# Mutating a nanobody against a phage tail assembly protein

The target was a phage tail assembly protein from Pseudomonadota.

Target sequence: MDITLKHPVKLATGQTIGKVTLRRPKVKDLKAAQRVSDKAEEQELALIALLAGLTPEDIEELDLADYKAIAESFRAMLDTQG

Starting nanobody, numbered sequentially rather than by an antibody scheme: QVQLQESGGGLVQAGDSLRLSCTTSGSSVRYYNMGWFRQAPGEEREFGASISILGTTEYADSVKGRFTISRDNAKNTVYLQMNSLKAEDTAVYYCAAAVMAGSARLGLADYWGQGTQVTVSS

The two are predicted to dock like this:
């Protein structure tokens, strides 16, 4: 699932990206995110970072509106859980 | 768009238990970070409890150990079980839904219910 950024972000690698691609979550991704913290917002950020193939620090550099769009796309992937 | 409807409020005595319900329509409760807030007359709305999309629960210190938030996806309902109620728990209780996990706890939720009154007499 691709999310086009309204505000491109420079990654720690120096690369600038204008798009974030989320893969579908697996059970192991959920477990890994839950180990990061007992705080829901930190688990969410960690899970998004895992699915995007980015570090949590890179995700923290996103414009908040772009982060919210990514969170909406993550929520939409859960809509297809059958 | 999701609509939220609280129910289960009422008048109870201190020490009693009460269960609030928040039913969603327009979308499933499983797709939102859900929260309960409360507001006493003349005070600011304050956080009570939240449950994330991932199932992580958080509670305000003032209710921790007495209140339990839970979600029933099949019924599109979030519950707040309130035990050992005190006079200071008297407030209008609001259900909230948020796309972002932090927003549900911080009172920056995307959708709000109209509230249900809980009154605890001593």
């Amino acid at each position: 699932m691709d999310i086009t950024l309204k505000h491109p972000v420079k990654l720690a690698t120096g690369q600038t990206i204008g798009k974030v691609t989320l893969r579908r979550p697996k059970v192991k991704d959920l477990k890994a995110a839950q180990r990061v913290s007992d705080k829901a917002e930190e688990q969410e950020l960690a899970l998004i970072a895992l699915l995007a193939g980015l570090t949590p620090e890179d995700i923290e550099e996103l414009d908040l509106a772009d982060y919210k769009a990514i969170a909406e796309s993550f929520r939409a992937m859960l809509d297809t859980q059958g | 768009q999701v609509q939220l409807q609280e129910s289960g409020g009422g008048l109870v005595q201190a020490g009693d238990s009460l269960r609030l319900s928040c039913t969603t329509s327009g979308s499933s409760v499983r797709y939102y970070n859900m929260g309960w807030f409360r507001q006493a007359p003349g005070e600011e709305r304050e956080f009570g409890a939240s449950i994330s999309i991932l199932g992580t629960t958080e509670y305000a210190d003032s209710v921790k150990g007495r209140f339990t938030i839970s979600r029933d996806n099949a019924k599109n309902t979030v519950y707040l079980q309130m035990n050992s109620l005190k006079a200071e728990d008297t407030a209008v209780y609001y259900c909230a839904a948020a796309v972002m996990a932090g927003s549900a706890r911080l009172g920056l939720a995307d959708y709000w219910g109209q509230g249900t009154q809980v009154t605890v007499s001593s």

All structures and binding changes described here were predicted by computer, not observed.

## 1. M100T

In the binder's CDR3, M100 lay against target L64, Y67 and K68. M100T was predicted to make the binder more potent than the starting design and became the running best. Threonine kept Y67 and K68 but gave up L64, and binder L54 gained a backbone hydrogen bond to target Q34. A compact side chain may have let the loops settle better.

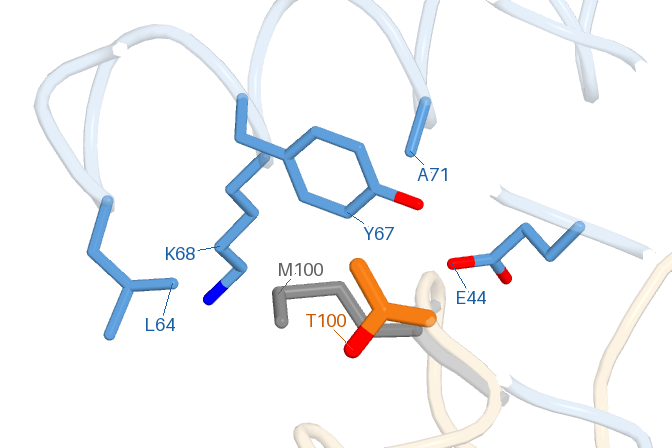
M100T near target L64, Y67 and K68, with the old side chain gray, the new one orange and target residues blue. Each close-up shows one of several predicted models, with close polar atoms joined by dashes; some don't hold up in repeat predictions, and the text doesn't count them.

## 2. Y32E

Y32 in CDR1 rested on target R75. For predicted binding, Y32E was harmful. Glutamate formed a salt bridge with R75, while binder T100 lost target K68. An exposed charge pair may have been worth less than an aromatic ring against the arginine.

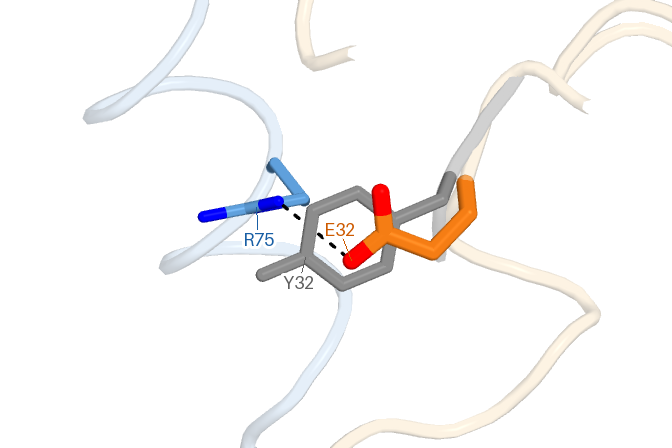
Y32E with target R75.

## 3. A101V

A101 in CDR3 touched target A40 and hydrogen-bonded through its backbone to target E44. With A101V in place, the modelled binder appeared to match the running best, so alanine stayed. Valine kept both contacts and added packing on target E41 and E44, perhaps offset by binder L54 losing target Q43.

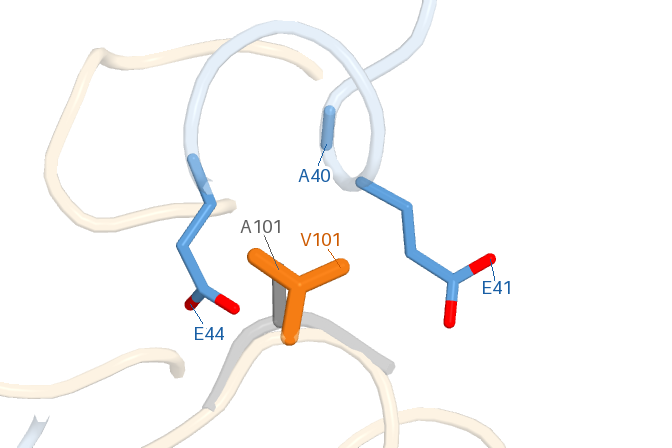
A101V with target A40, E41 and E44.

## 4. I53Y

I53 in CDR2 only grazed target R75 and L78. For the I53Y variant, predicted affinity declined sharply. Tyrosine reached target E44, F74 and R75 and hydrogen-bonded to E44, but binder E58 lost its bond to the target's A40 backbone. The larger ring may have displaced CDR2, outweighing its new contacts.

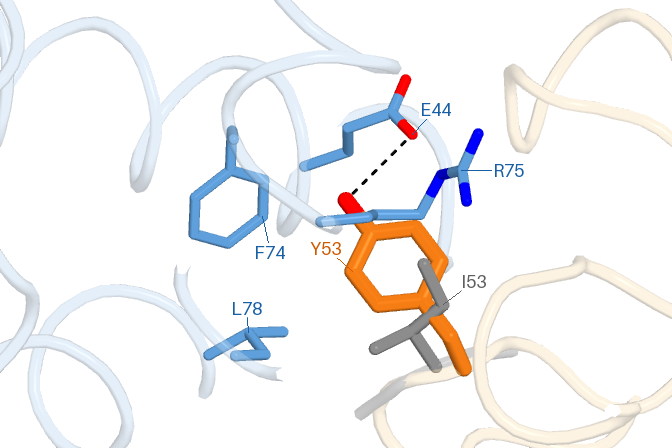
I53Y with target E44, F74, R75 and L78.

## 5. T100G

Binder T100 sat against target Y67 and K68. T100G was expected to render the binder far less potent than the running best. Glycine lost both contacts and merely brushed target E44. Removing the side chain probably left a gap and loosened CDR3.

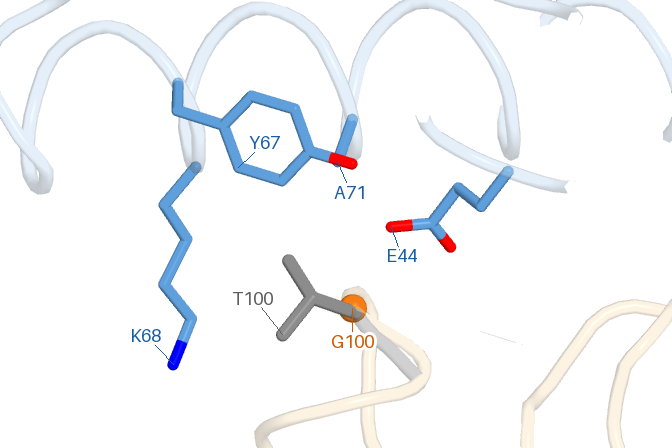
T100G with target E44, Y67 and K68.

## 6. Y31F/I53V

Y31 in CDR1 packed against target L78 and D79 and hydrogen-bonded to the L78 backbone, while binder I53 skimmed target R75 and L78. The pair Y31F/I53V was harmful to computed binding. Phenylalanine contacted R75, L78 and D79 but lacked the hydroxyl for that bond, and valine only grazed L78. Either mutation could have been responsible.

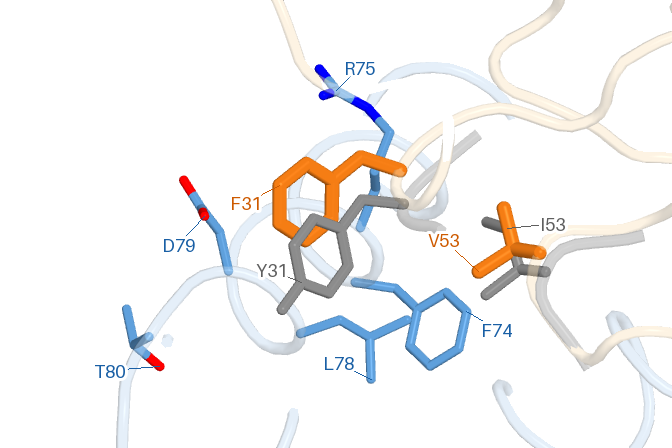
Y31F/I53V with target R75, L78 and D79.

## 7. T100R

Binder T100 rested on target Y67 and K68. With T100R in place, the binder was predicted to fall far short of the running best. No reliable pose emerged, so its contacts were unknown. A long, positive side chain beside K68 may have been a poor fit.

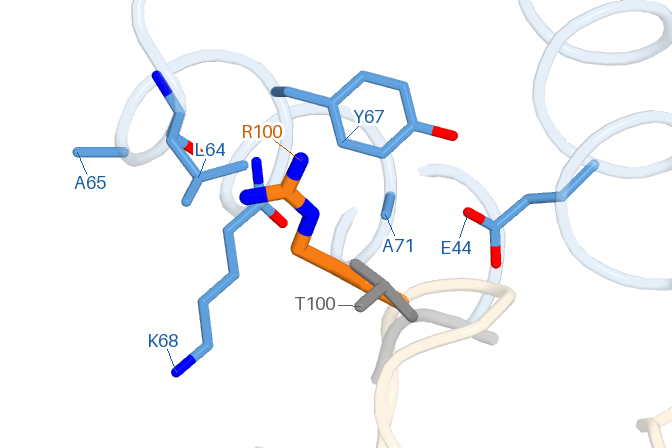
T100R laid onto the running best's pose, with target L64, Y67 and K68.

## 8. Y31K

Binder Y31 contacted target D79 and both packed against and hydrogen-bonded to target L78. For the Y31K variant, modelled affinity declined. Lysine gained a salt bridge to D79 and a backbone hydrogen bond to target R75, but left L78. That loss, along with repulsion from R75, probably outweighed the gains.

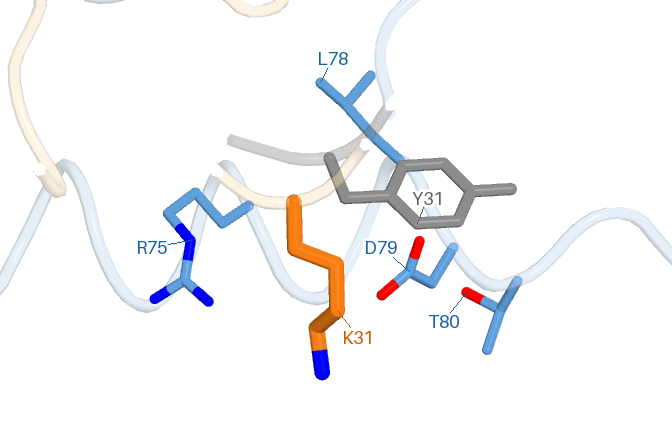
Y31K with target R75, L78 and D79.

## 9. S52A/T100Q

S52 in CDR2 lightly touched target A40, and binder T100 lay on target Y67 and K68. S52A/T100Q was predicted to leave the binder much less potent than the running best. Both new residues kept those partners, though binder E58 lost its hydrogen bond to the A40 backbone. The contacts did not explain so large a drop or show which mutation caused it.

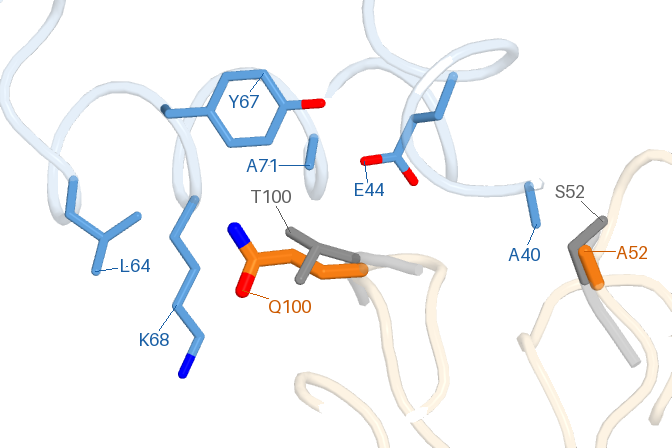
S52A/T100Q with target A40, Y67 and K68.

## 10. T100H

Binder T100 fitted against target Y67 and K68. For predicted binding, T100H was very harmful. The variant could not be placed on the target with confidence. Its rigid ring may have been too bulky for a site that suited threonine.

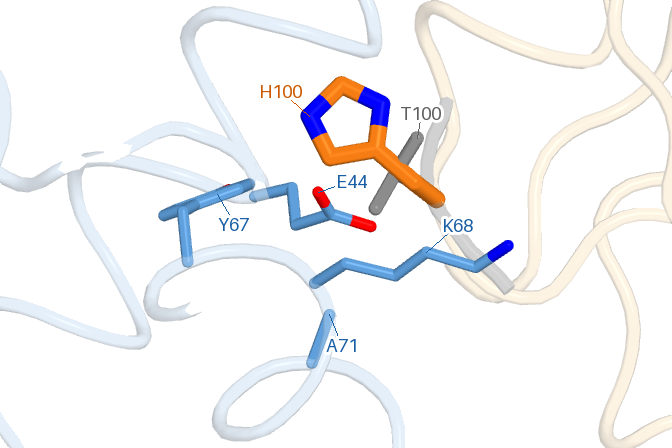
T100H with target E44, Y67, K68 and A71.

## 11. G102T

G102 in CDR3 made only glancing contact with target E41. With G102T in place, the modelled binder appeared to underperform the running best. Threonine added no real contact, and binder E58 came close to the like-charged E41. That repulsion, or a loop shape that needed glycine, could have explained the loss.

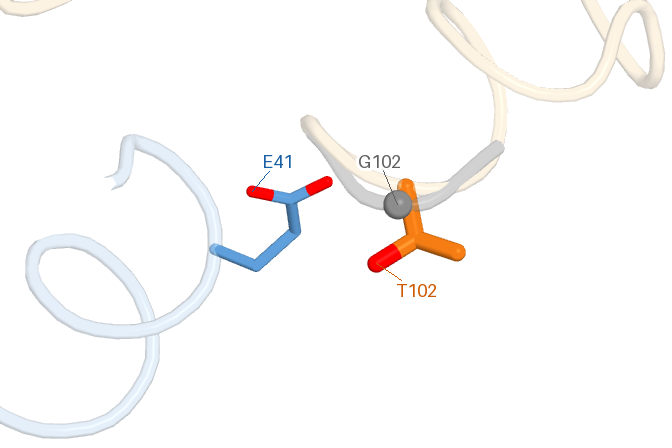
G102T with target E41.

## 12. Y31G/L54V

Binder Y31 engaged target L78 and D79, while L54 in CDR2 packed against target Q43 and L47 and made a backbone hydrogen bond to target Q34. For the Y31G/L54V variant, computed affinity declined. Glycine only brushed target R75, and valine kept just the backbone bond. Lost packing at either site probably outweighed a new hydrogen bond from binder S28 to target D79.

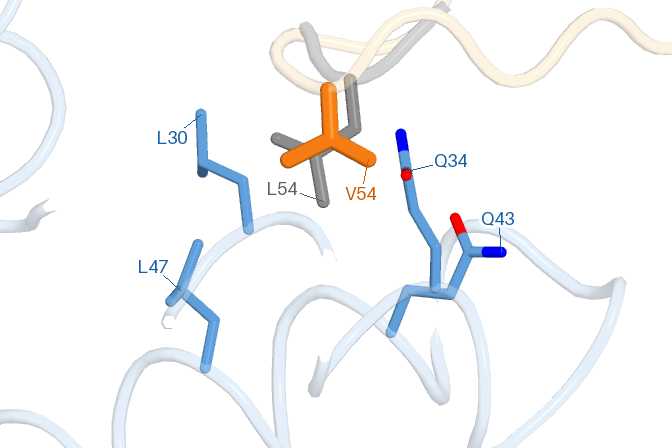
L54V with target L30, Q34, Q43 and L47.

## 13. N33L

N33 in CDR1 scarcely reached target E44. N33L was expected to make the binder far less potent than the running best. Leucine only grazed target A40, while binder Y31 shifted its packing from target L78 to R75 and binder L54 lost target Q43 and L47. Asparagine may therefore have helped position the neighboring loops.

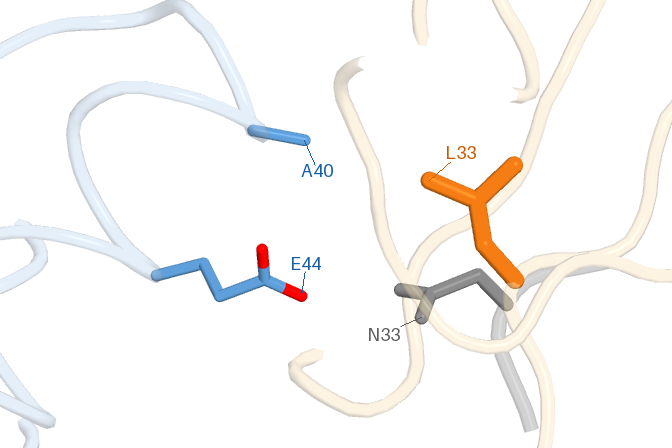
N33L with target A40 and E44.

## 14. S28P/Y31T

S28 in CDR1 had no stable target contact, and binder Y31 packed against target L78 and D79, hydrogen-bonding to the L78 backbone. S28P/Y31T was beneficial for predicted binding and joined M100T in the running best. Proline rested on D79, and threonine kept the packing while hydrogen-bonding to target R75. Binder I53 gained target F74, and binder L54 packed against target Q34. A stiffer, more compact CDR1 may have allowed a closer fit, though neither mutation was tested alone.

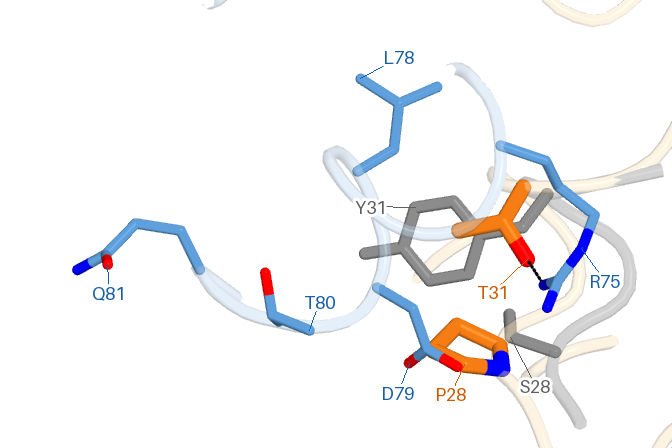
S28P/Y31T with target R75, L78 and D79.

## 15. T100Q

In the updated binder, T100 rested on target Y67. With T100Q in place, the binder was predicted to underperform the running best. Glutamine also reached target K68, but binder L54 lost its packing on target Q34. As with methionine, a longer side chain here seemed to compromise the fit of CDR2.

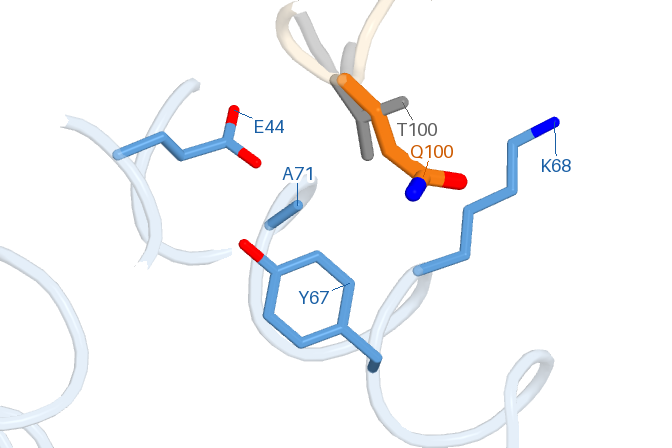
T100Q with target Y67 and K68.

## 16. L54P

Binder L54 packed against target L30, Q34, Q43 and L47, with a backbone hydrogen bond to Q34. For the L54P variant, predicted affinity declined. Proline only skimmed Q34, and binder I53 lost target F74. Proline lacks both leucine's reach and a backbone NH, which likely cost the packing and the bond.

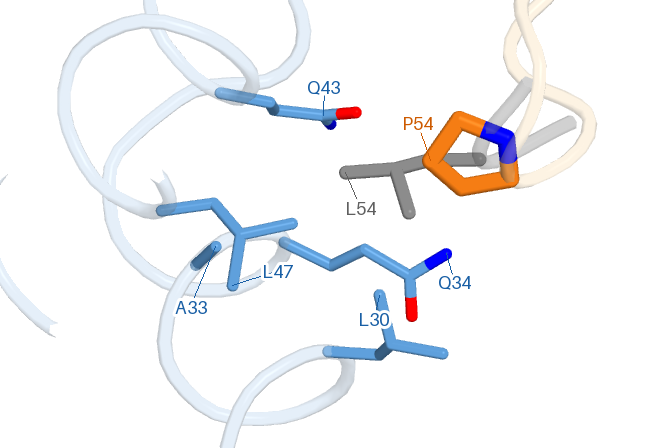
L54P with target L30, Q34, Q43 and L47.

## 17. R105L

R105 in CDR3 formed a salt bridge with target E41. R105L was predicted to render the binder less potent than the running best. Leucine found no lasting contact, and binder A101 shifted its packing from target E41 to E44. Losing the charge pair was the likely cause.

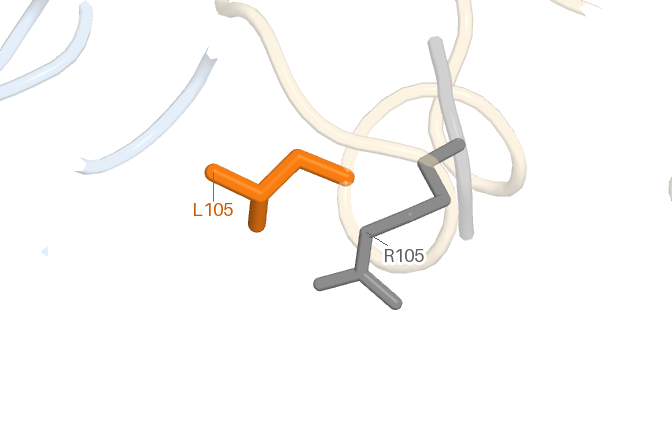
R105L with the previous binder laid onto the new pose and no target residue close enough to draw.

## Final design and what the predictions favor

The best design overall was S28P/Y31T/M100T. It had a confidently modelled interface and was predicted to bind far better than the starting nanobody.

Final sequence: QVQLQESGGGLVQAGDSLRLSCTTSGSPVRTYNMGWFRQAPGEEREFGASISILGTTEYADSVKGRFTISRDNAKNTVYLQMNSLKAEDTAVYYCAAAVTAGSARLGLADYWGQGTQVTVSS

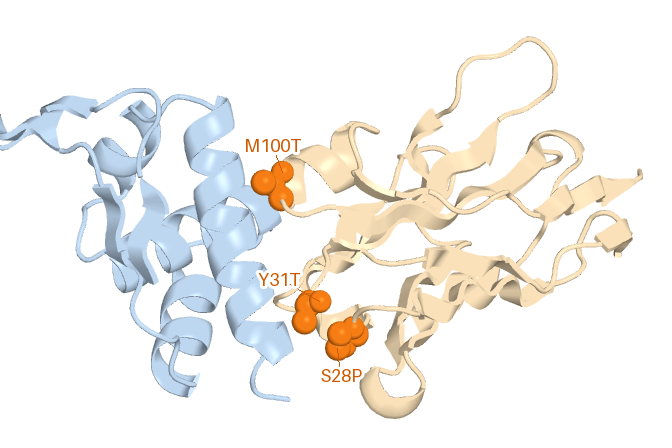
The final complex, with the target pale blue, the binder pale orange and side chains that differ from the start as orange spheres.

The predictions favored close packing by all three loops on a largely helical surface. In CDR1, the compact pair P28 and T31 covered target L78 and D79, with aromatic Y32 on target R75. In CDR2, I53 met target F74, and L54 supplied hydrophobic reach to target L30 and L47 plus a backbone bond to Q34. In CDR3, small, branched T100 suited target Y67, and position 101 accepted alanine or valine while its backbone bonded to target E44. Positive R105 paired with target E41. Binder R30, T56, V99 and D110 also made contacts but were never varied.

The predictions disfavored glycine or long or bulky residues at binder position 100, tyrosine at 53, proline at 54, and the replacements tried for N33, G102 and R105. New salt bridges from binder positions 31 and 32 did not make up for the tyrosines they replaced, and extra contacts alone were no guarantee of better predicted binding.